# A helical minibinder against UTP pyrophosphatase

The binder covered a mostly helical surface of UTP pyrophosphatase, formed by two stretches far apart in sequence. The stretch near the N-terminus supplied proline, leucines and tyrosines, bordered by charged side chains. The one near the C-terminus added a phenylalanine, a histidine and two lysines.

Target sequence: MELKYLQAYPIELQNQVRSLITSQRLGAYLANRYGEKHAIQSDKALYQYVSRLKQANLRSAPQIDKVLFDNRLDLTHRALGLHTAVSRVQGGKLKSKKEIRIASLFKEAAPEFLEMIVVHELAHLKEHDHNKAFYKLCCYMLPDYHQREFDLRIYLTGKDLGQV

Starting binder, 86 residues: MRRRRRRRLSREEERRLLRLFLEYAIEAFGDDMGKAVYVYFILELDLPEVEDEDDFEEALRANTDASEEDIEKAARAYEKAMEELE

Here is the predicted structure of the unmutated complex.
Amino acid sequence: MELKYLQAYPIELQNQVRSLITSQRLGAYLANRYGEKHAIQSDKALYQYVSRLKQANLRSAPQIDKVLFDNRLDLTHRALGLHTAVSRVQGGKLKSKKEIRIASLFKEAAPEFLEMIVVHELAHLKEHDHNKAFYKLCCYMLPDYHQREFDLRIYLTGKDLGQV
Amino acid sequence: MRRRRRRRLSREEERRLLRLFLEYAIEAFGDDMGKAVYVYFILELDLPEVEDEDDFEEALRANTDASEEDIEKAARAYEKAMEELE
């Protein structure tokens, strides 16, 4: 079976996830490691949450003008949330407006996954590409970032299969 | 004791090292495969600067909140991978 969220990972890790799927342990794997609910259920709460994380970790990064949950985001193999850095030029103004859009599925995901995707999007305020500097910044903000990203991709796989 | 100088690895040797490391890390962490992923990506990001298991332990301590037990497991996986690479 093809694991569309895990294609960038070594085959050895993909095979471990296939084992969880075939043995129906995927749900238990996640439940043993992650919480089930968080209180961030509105765009206002999300903005406050993102702003607190930015202030704590990235004070020098550009101001964020808008943060919202968006139920129409197209998740890709590498981008789990759609980061929309909207730069607008209005009548010769050289101002950039920064928007962060988080897929609405994160309302129902574990709080640790919401934190991971917010960290991911905040890192994009300073690093456009998914390069070494980007991931070092993610790990600076969230030391277990890589574990959470991998487990989030397991969660998304489980949702598609109806196992979570 | 005197630190053993490690030769620079070719790109092929680096890929083989990372594959071997991941196999040993999966074995070491068992059901906690997220931990194997975690240590794998730290090694991959810092591989040119990692010349021995002490360098790798230092990278883990500097960049993560991994427990000493997990750091020891990761260092053992690195040692096994390097031994097999030769």

All structures and outcomes here were computed, with each effect judged from a modelled interface and none measured. Every swap was made in the binder, and each trial was built on and compared with the running best, initially the starting design.

## The loop and the nonpolar patch beside it

Trial 1, D32E, appeared highly detrimental to predicted binding. Binder Asp32, in the loop between the first two helices, had formed a salt bridge with target Arg33. The variant could not be placed on the target with confidence and was dropped. Glutamate keeps the charge but adds a methylene, so the loop may have depended on aspartate's shorter reach.

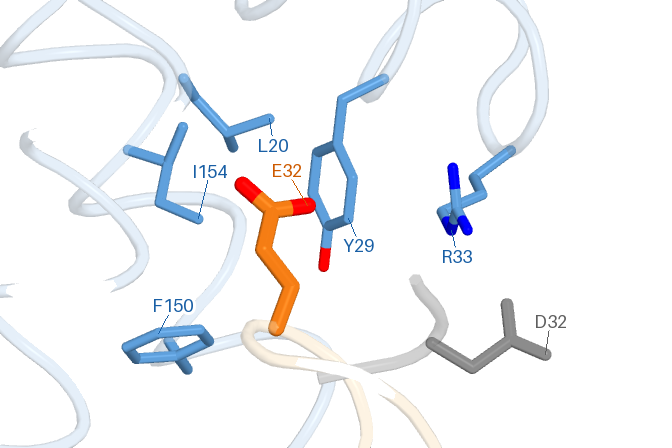
D32E laid onto the earlier pose near target Tyr29 and Arg33, with the old side chain gray, the new one orange and target residues blue. The close-ups each come from a single predicted structure, whose polar contacts are dashed; the text follows the consensus of the predictions, so the two can differ.

Trial 2 gave the M33F+V37L variant, which was predicted to bind worse. On the binder's second helix, Met33 had lain against target Gln16, Leu20, Tyr29 and Phe150, and Val37 against target Leu13 and Phe150. No reliable pose emerged, and neither swap was kept. Both stayed hydrophobic while adding bulk, which suggested limited room on this patch.

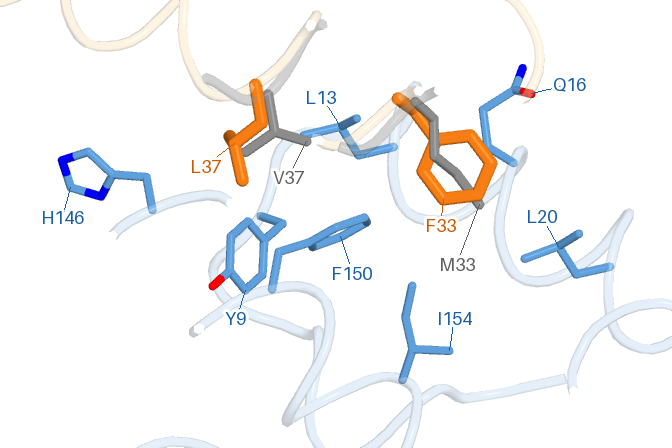
M33F+V37L with target Leu13, Gln16, Leu20 and Phe150.

On the prediction for trial 3, I26H+L45W would make binding weaker. Ile26, on the binder's first helix, had met target Glu12 and Gln16, while Leu45 on the second had met target Lys132. With rings replacing both aliphatic side chains, the binder's placement became uncertain, so the loss could not be traced to either site. The pair was discarded.

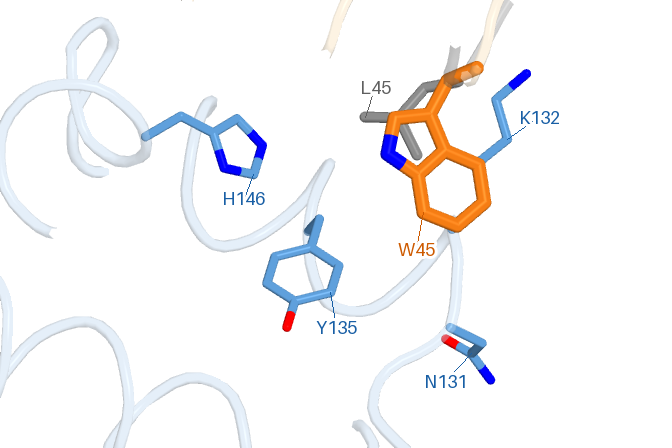
L45W near target Lys132, Tyr135 and His146.

In trial 4, I26M+V37Y appeared unfavorable for modelled binding and was rejected. Binder Met26 kept target Glu12 but lost Gln16, and binder Tyr37 added target Tyr9 to the old valine's partners. Binder Tyr38 gained a hydrogen bond to the backbone of target Pro143, but the backbone hydrogen bond from binder Gly34 to target Tyr29 disappeared. The larger tyrosine may have shifted the second helix.

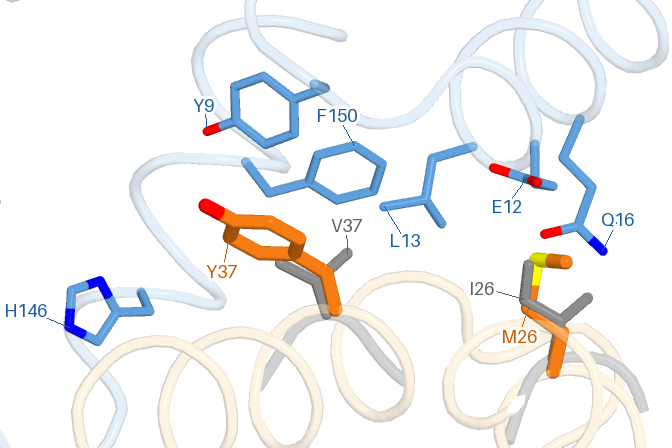
I26M+V37Y with target Tyr9, Glu12, Leu13, Gln16 and Phe150.

The M33I+F41Q variant of trial 5 was predicted to bind far better, and it became the running best. Binder Ile33 touched the same four target residues as methionine had. Further along the second helix, Gln41 kept phenylalanine's contact with target His146 and gave up Tyr9. The contacts did not explain so large a gain. A less flexible side chain at 33 or a slimmer, polar one at 41 could have helped, but the trial did not separate them.

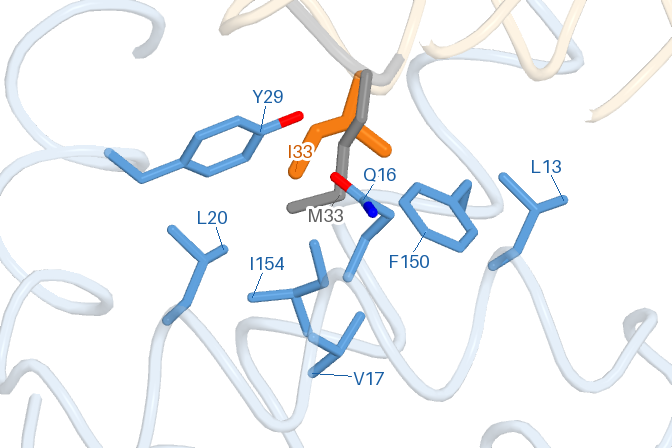
M33I among target Gln16, Leu20, Tyr29 and Phe150.

## The ridge from target Pro10 to Gln16

On the prediction for trial 6, I26N would make binding much weaker. In the running best, binder Ile26 rested on target Glu12, Leu13 and Gln16, whereas asparagine only grazed Gln16. Binder Leu22 also lost target Glu12, binder Ile33 lost target Leu20, and binder Asp31 lost a backbone hydrogen bond to target Arg33. This single swap suggested that a nonpolar side chain here helped seat its neighbors, and isoleucine stayed.

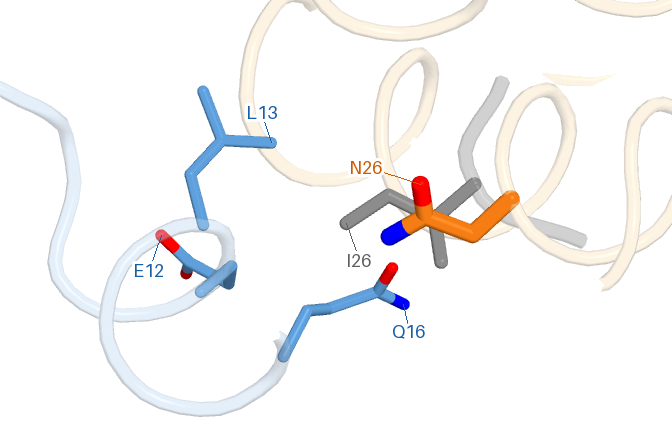
I26N facing target Glu12, Leu13 and Gln16.

In trial 7, L22M+Q41N appeared strongly detrimental to computed binding and was dropped. Leu22, on the binder's first helix, had covered target Pro10, Glu12 and Leu13, and methionine missed Glu12. Binder Asn41 still reached target His146, while binder Ile33 came away from target Leu20. Losing leucine's branched shape may have mattered, as may asparagine's poor helix propensity.

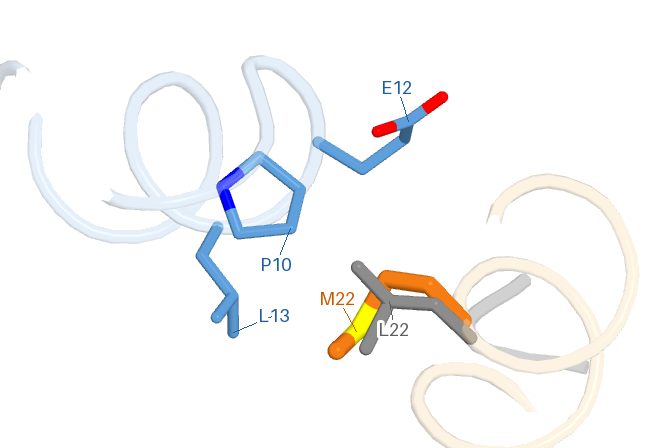
L22M against target Pro10, Glu12 and Leu13.

## The second helix and the margins of the site

Trial 8 produced V37A+D65N, a variant expected to bind better, and both swaps entered the running best. Binder Ala37 still met target Leu13 and Phe150, and binder Asn65, in a later loop, lay on target Pro143 as aspartate had. Since their partners were unchanged, the cause remained open. Alanine may have suited a tight space, or removing a negative charge may have helped near target Asp144.

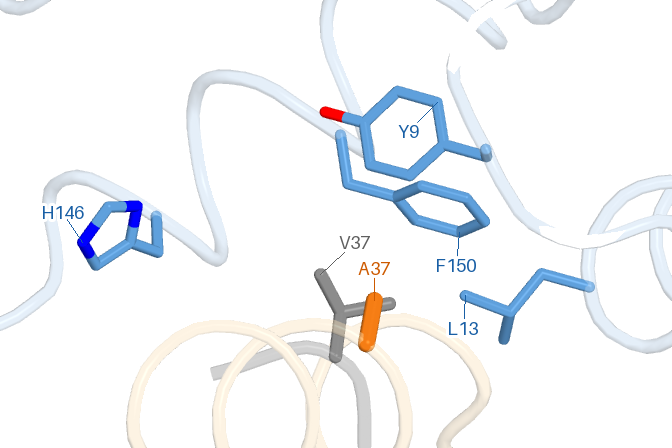
V37A beside target Leu13 and Phe150.

On the prediction for trial 9, I33Y+N63W would weaken binding sharply. Binder Ile33 had been touching target Gln16, Leu20 and Phe150, and tyrosine traded Phe150 for Tyr29. On the binder's third helix, Trp63 merely leaned on target Lys136, to which Asn63 had made a hydrogen bond. Either loss could have been costly, and the variant was set aside.

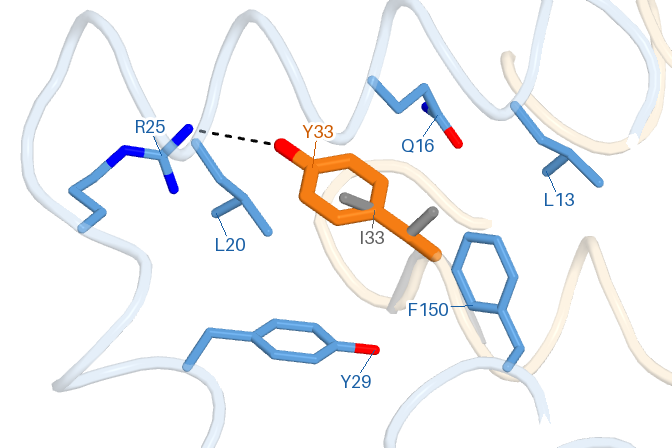
I33Y among target Gln16, Leu20, Tyr29 and Phe150.

In trial 10, A36G+A37Q appeared very harmful to predicted binding and was not kept. Binder Ala36 had brushed target Leu13, but glycine made no consistent contact. Binder Gln37 retained target Leu13 and Phe150 and reached Tyr9, while binder Leu45 gained a backbone hydrogen bond to target Lys132. Those additions may have been outweighed by an amide crowding a nonpolar patch, or by glycine loosening the helix.

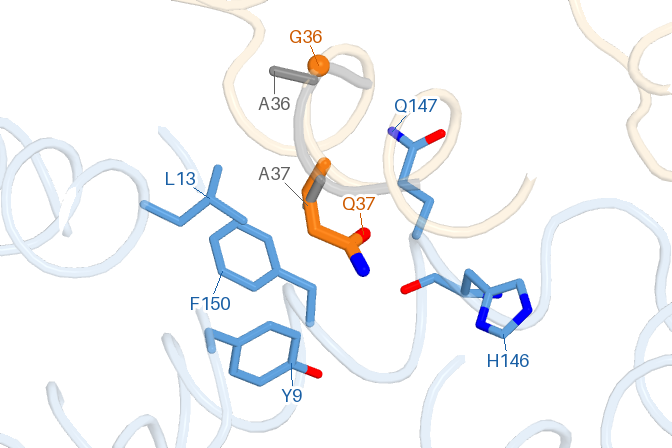
A36G+A37Q near target Tyr9, Leu13 and Phe150.

The E49R variant of trial 11 was predicted to bind about the same. Binder Glu49, at the far end of the second helix, had formed a salt bridge with target Lys132, and arginine put a like charge there instead. That the reversal mattered so little suggested a peripheral pairing whose side chains could move apart. The running best kept glutamate.

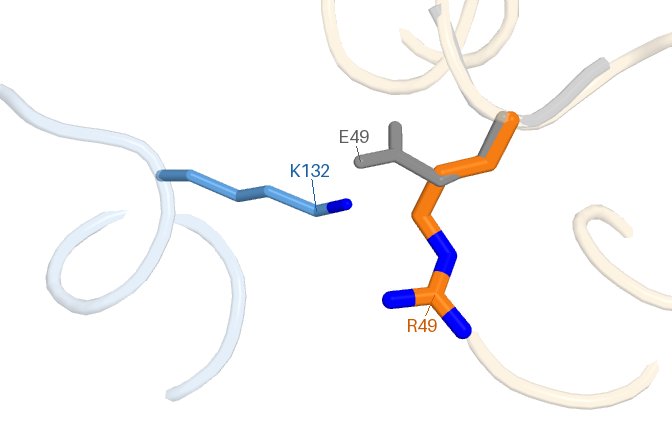
E49R next to target Lys132.

On the prediction for trial 12, L22D+Y40M would make binding far weaker. Of leucine's three partners, binder Asp22 stayed packed only against target Pro10, and it brought a negative charge close to target Glu12. Binder Met40 kept tyrosine's contact with target Pro10 and added Leu13, while binder Ile33 lost target Leu20. Repulsion and reduced nonpolar cover at 22 were plausible causes, though the loss of the ring at 40 could have contributed. Both swaps were rejected.

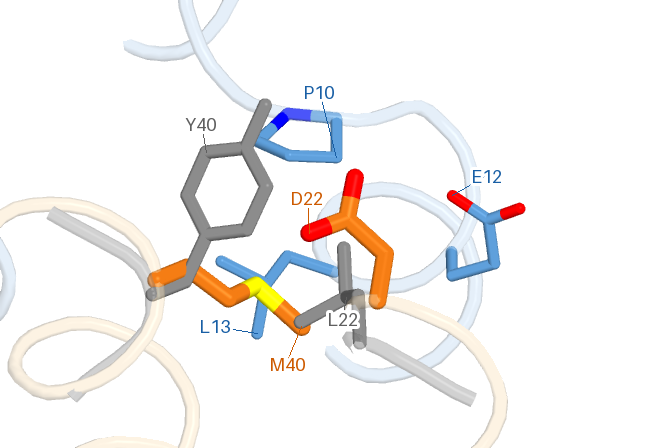
L22D+Y40M with target Pro10, Glu12 and Leu13.

In trial 13, I33M+Y40W appeared detrimental to modelled binding and was dropped. The restored binder Met33 added target Tyr29 to isoleucine's partners, binder Trp40 stayed on target Pro10, and binder Ile42 reached target His146. The added contacts did not account for the decline. It was consistent with a preference for isoleucine at 33, but the larger ring at 40 could equally have been responsible.

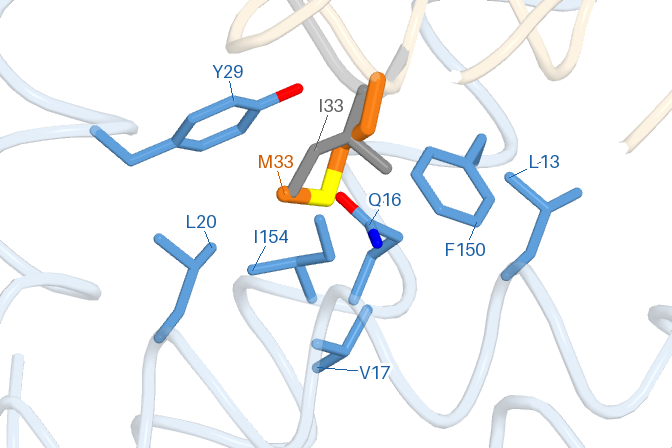
I33M among target Gln16, Leu20, Tyr29 and Phe150.

Trial 14 gave I33D+K35D, which was predicted to bind much worse and was discarded. Binder Ile33 had covered the patch around target Leu20 and Phe150, whereas binder Lys35 had only skimmed target Gln147. The variant had no dependable pose. Burying a carboxylate against nonpolar residues is generally costly, and the two aspartates also extended an already acidic stretch of the binder.

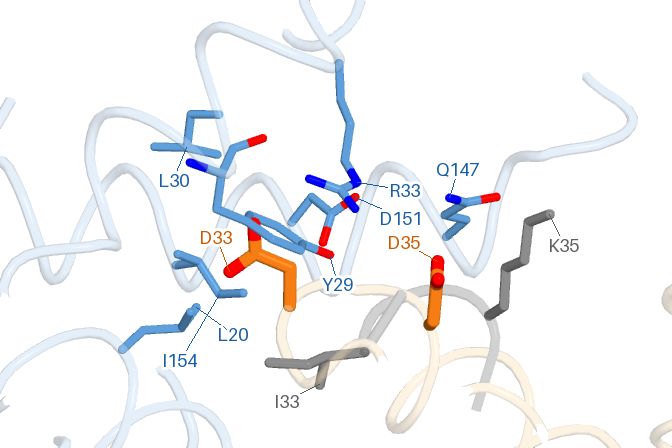
I33D+K35D laid onto the earlier pose near target Leu20, Tyr29, Gln147 and Asp151.

## The face around target His146 and the lysines

On the prediction for trial 15, A36I+Q41A would leave binding essentially unchanged. Binder Ile36 settled on target Leu13, which Ala36 had only brushed, while binder Ala37 lost that contact. Binder Ala41 still touched target His146. The glutamine amide therefore seemed dispensable, unless the two swaps offset each other. The running best stayed as it was.

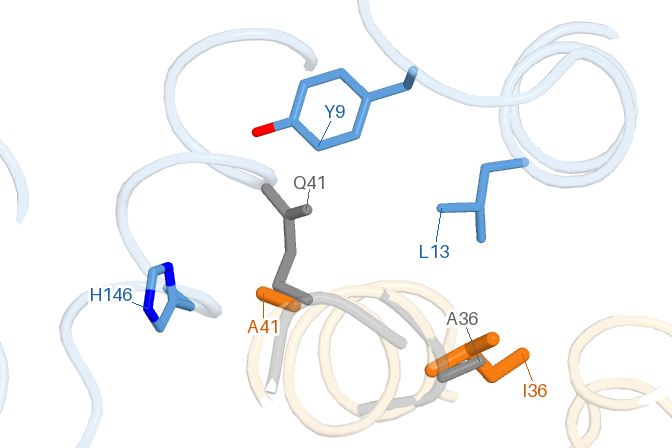
A36I+Q41A with target Tyr9, Leu13 and His146.

In trial 16, Y40I+D46F appeared severely detrimental to computed binding and was rejected. Binder Tyr40 had rested on target Pro10, but isoleucine made only glancing contact with Pro10 and Leu13. Binder Phe46 lay against target Lys132 and Lys136 in place of aspartate's salt bridge to Lys132, and binder Asn63 lost its hydrogen bond to target Lys136. Giving up either the ring on proline or the charge pairing could have explained the fall.

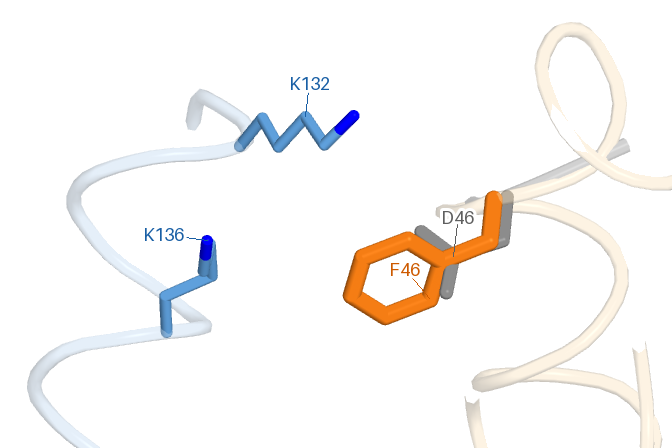
D46F beside target Lys132 and Lys136.

The Y38Q variant of trial 17 was predicted to bind better and became the running best. On the binder's second helix, Tyr38 had touched target Gln147, and glutamine reached both Gln147 and His146. Binder Ile42 also gained target His146, although binder Asn63 lost its hydrogen bond to target Lys136. The slimmer, flexible side chain probably let the helix fit this polar face more closely.

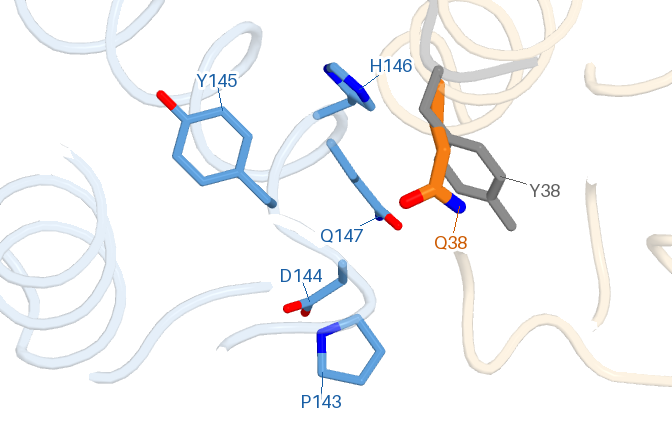
Y38Q near target Pro143, His146 and Gln147.

On the prediction for trial 18, L22I+A37K would make binding much weaker. Binder Leu22 had covered target Pro10, Glu12 and Leu13, and binder Ala37 had sat against target Leu13 and Phe150. The variant's position on the target was unresolved, and it was not kept. A long, charged lysine seemed a poor match for the nonpolar site at 37, though isoleucine's different branching at 22 may also have counted.

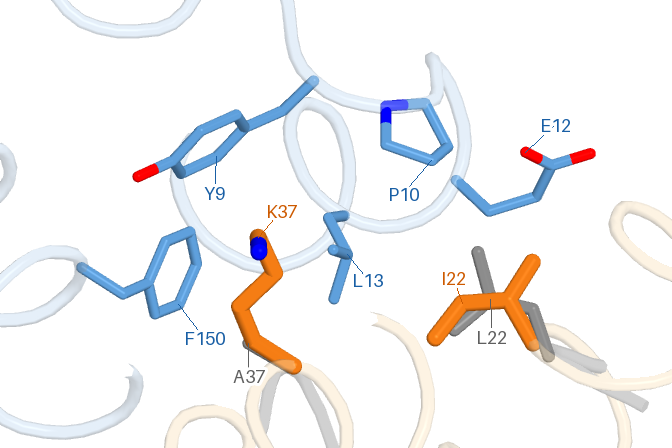
L22I+A37K with target Pro10, Glu12, Leu13 and Phe150.

## What the predictions favor on this surface

The best design overall came from trial 17 and carried M33I+V37A+Y38Q+F41Q+D65N. It had a confidently modelled interface and was predicted to bind far better than the start.

Final binder: MRRRRRRRLSREEERRLLRLFLEYAIEAFGDDIGKAAQVYQILELDLPEVEDEDDFEEALRANTNASEEDIEKAARAYEKAMEELE

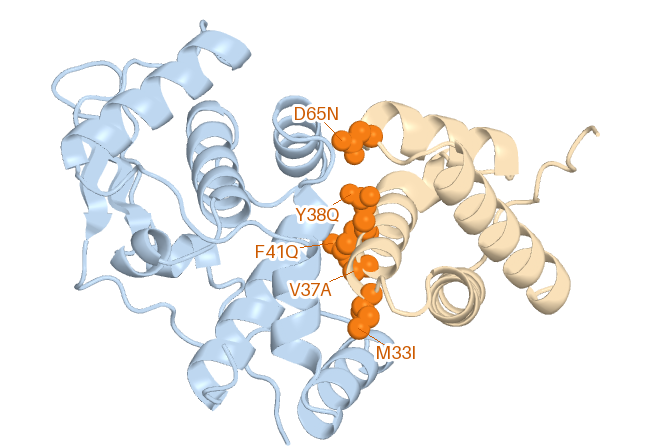
The whole final complex, with the target pale blue, the binder pale orange and side chains that differ from the start as orange spheres.

The predictions favored compact nonpolar side chains at the center: binder Ile33 against target Gln16, Leu20, Tyr29 and Phe150, and binder Ala37 against target Leu13 and Phe150. Every variant with an aromatic or charged residue at 33, or anything larger than valine at 37, fared worse, although each carried a second swap.

The target's Pro10 to Gln16 ridge was best covered by binder Leu22, Ile26 and Tyr40, with the evidence clearest at 26, where asparagine alone caused a large predicted loss. Facing target His146 and Gln147, glutamine was favored over tyrosine at binder position 38. Position 41 accommodated glutamine or, alongside A36I, alanine.

At the edges, the predictions favored keeping binder Asp32 against target Arg33, where even glutamate was poorly tolerated. Binder Asp46 paired with target Lys132 and Lys136 in the final model, but was never changed on its own, and the charge at binder position 49 mattered little. The main things to avoid were extra bulk or charge on the central patch, short polar residues along the ridge and a longer acid at 32.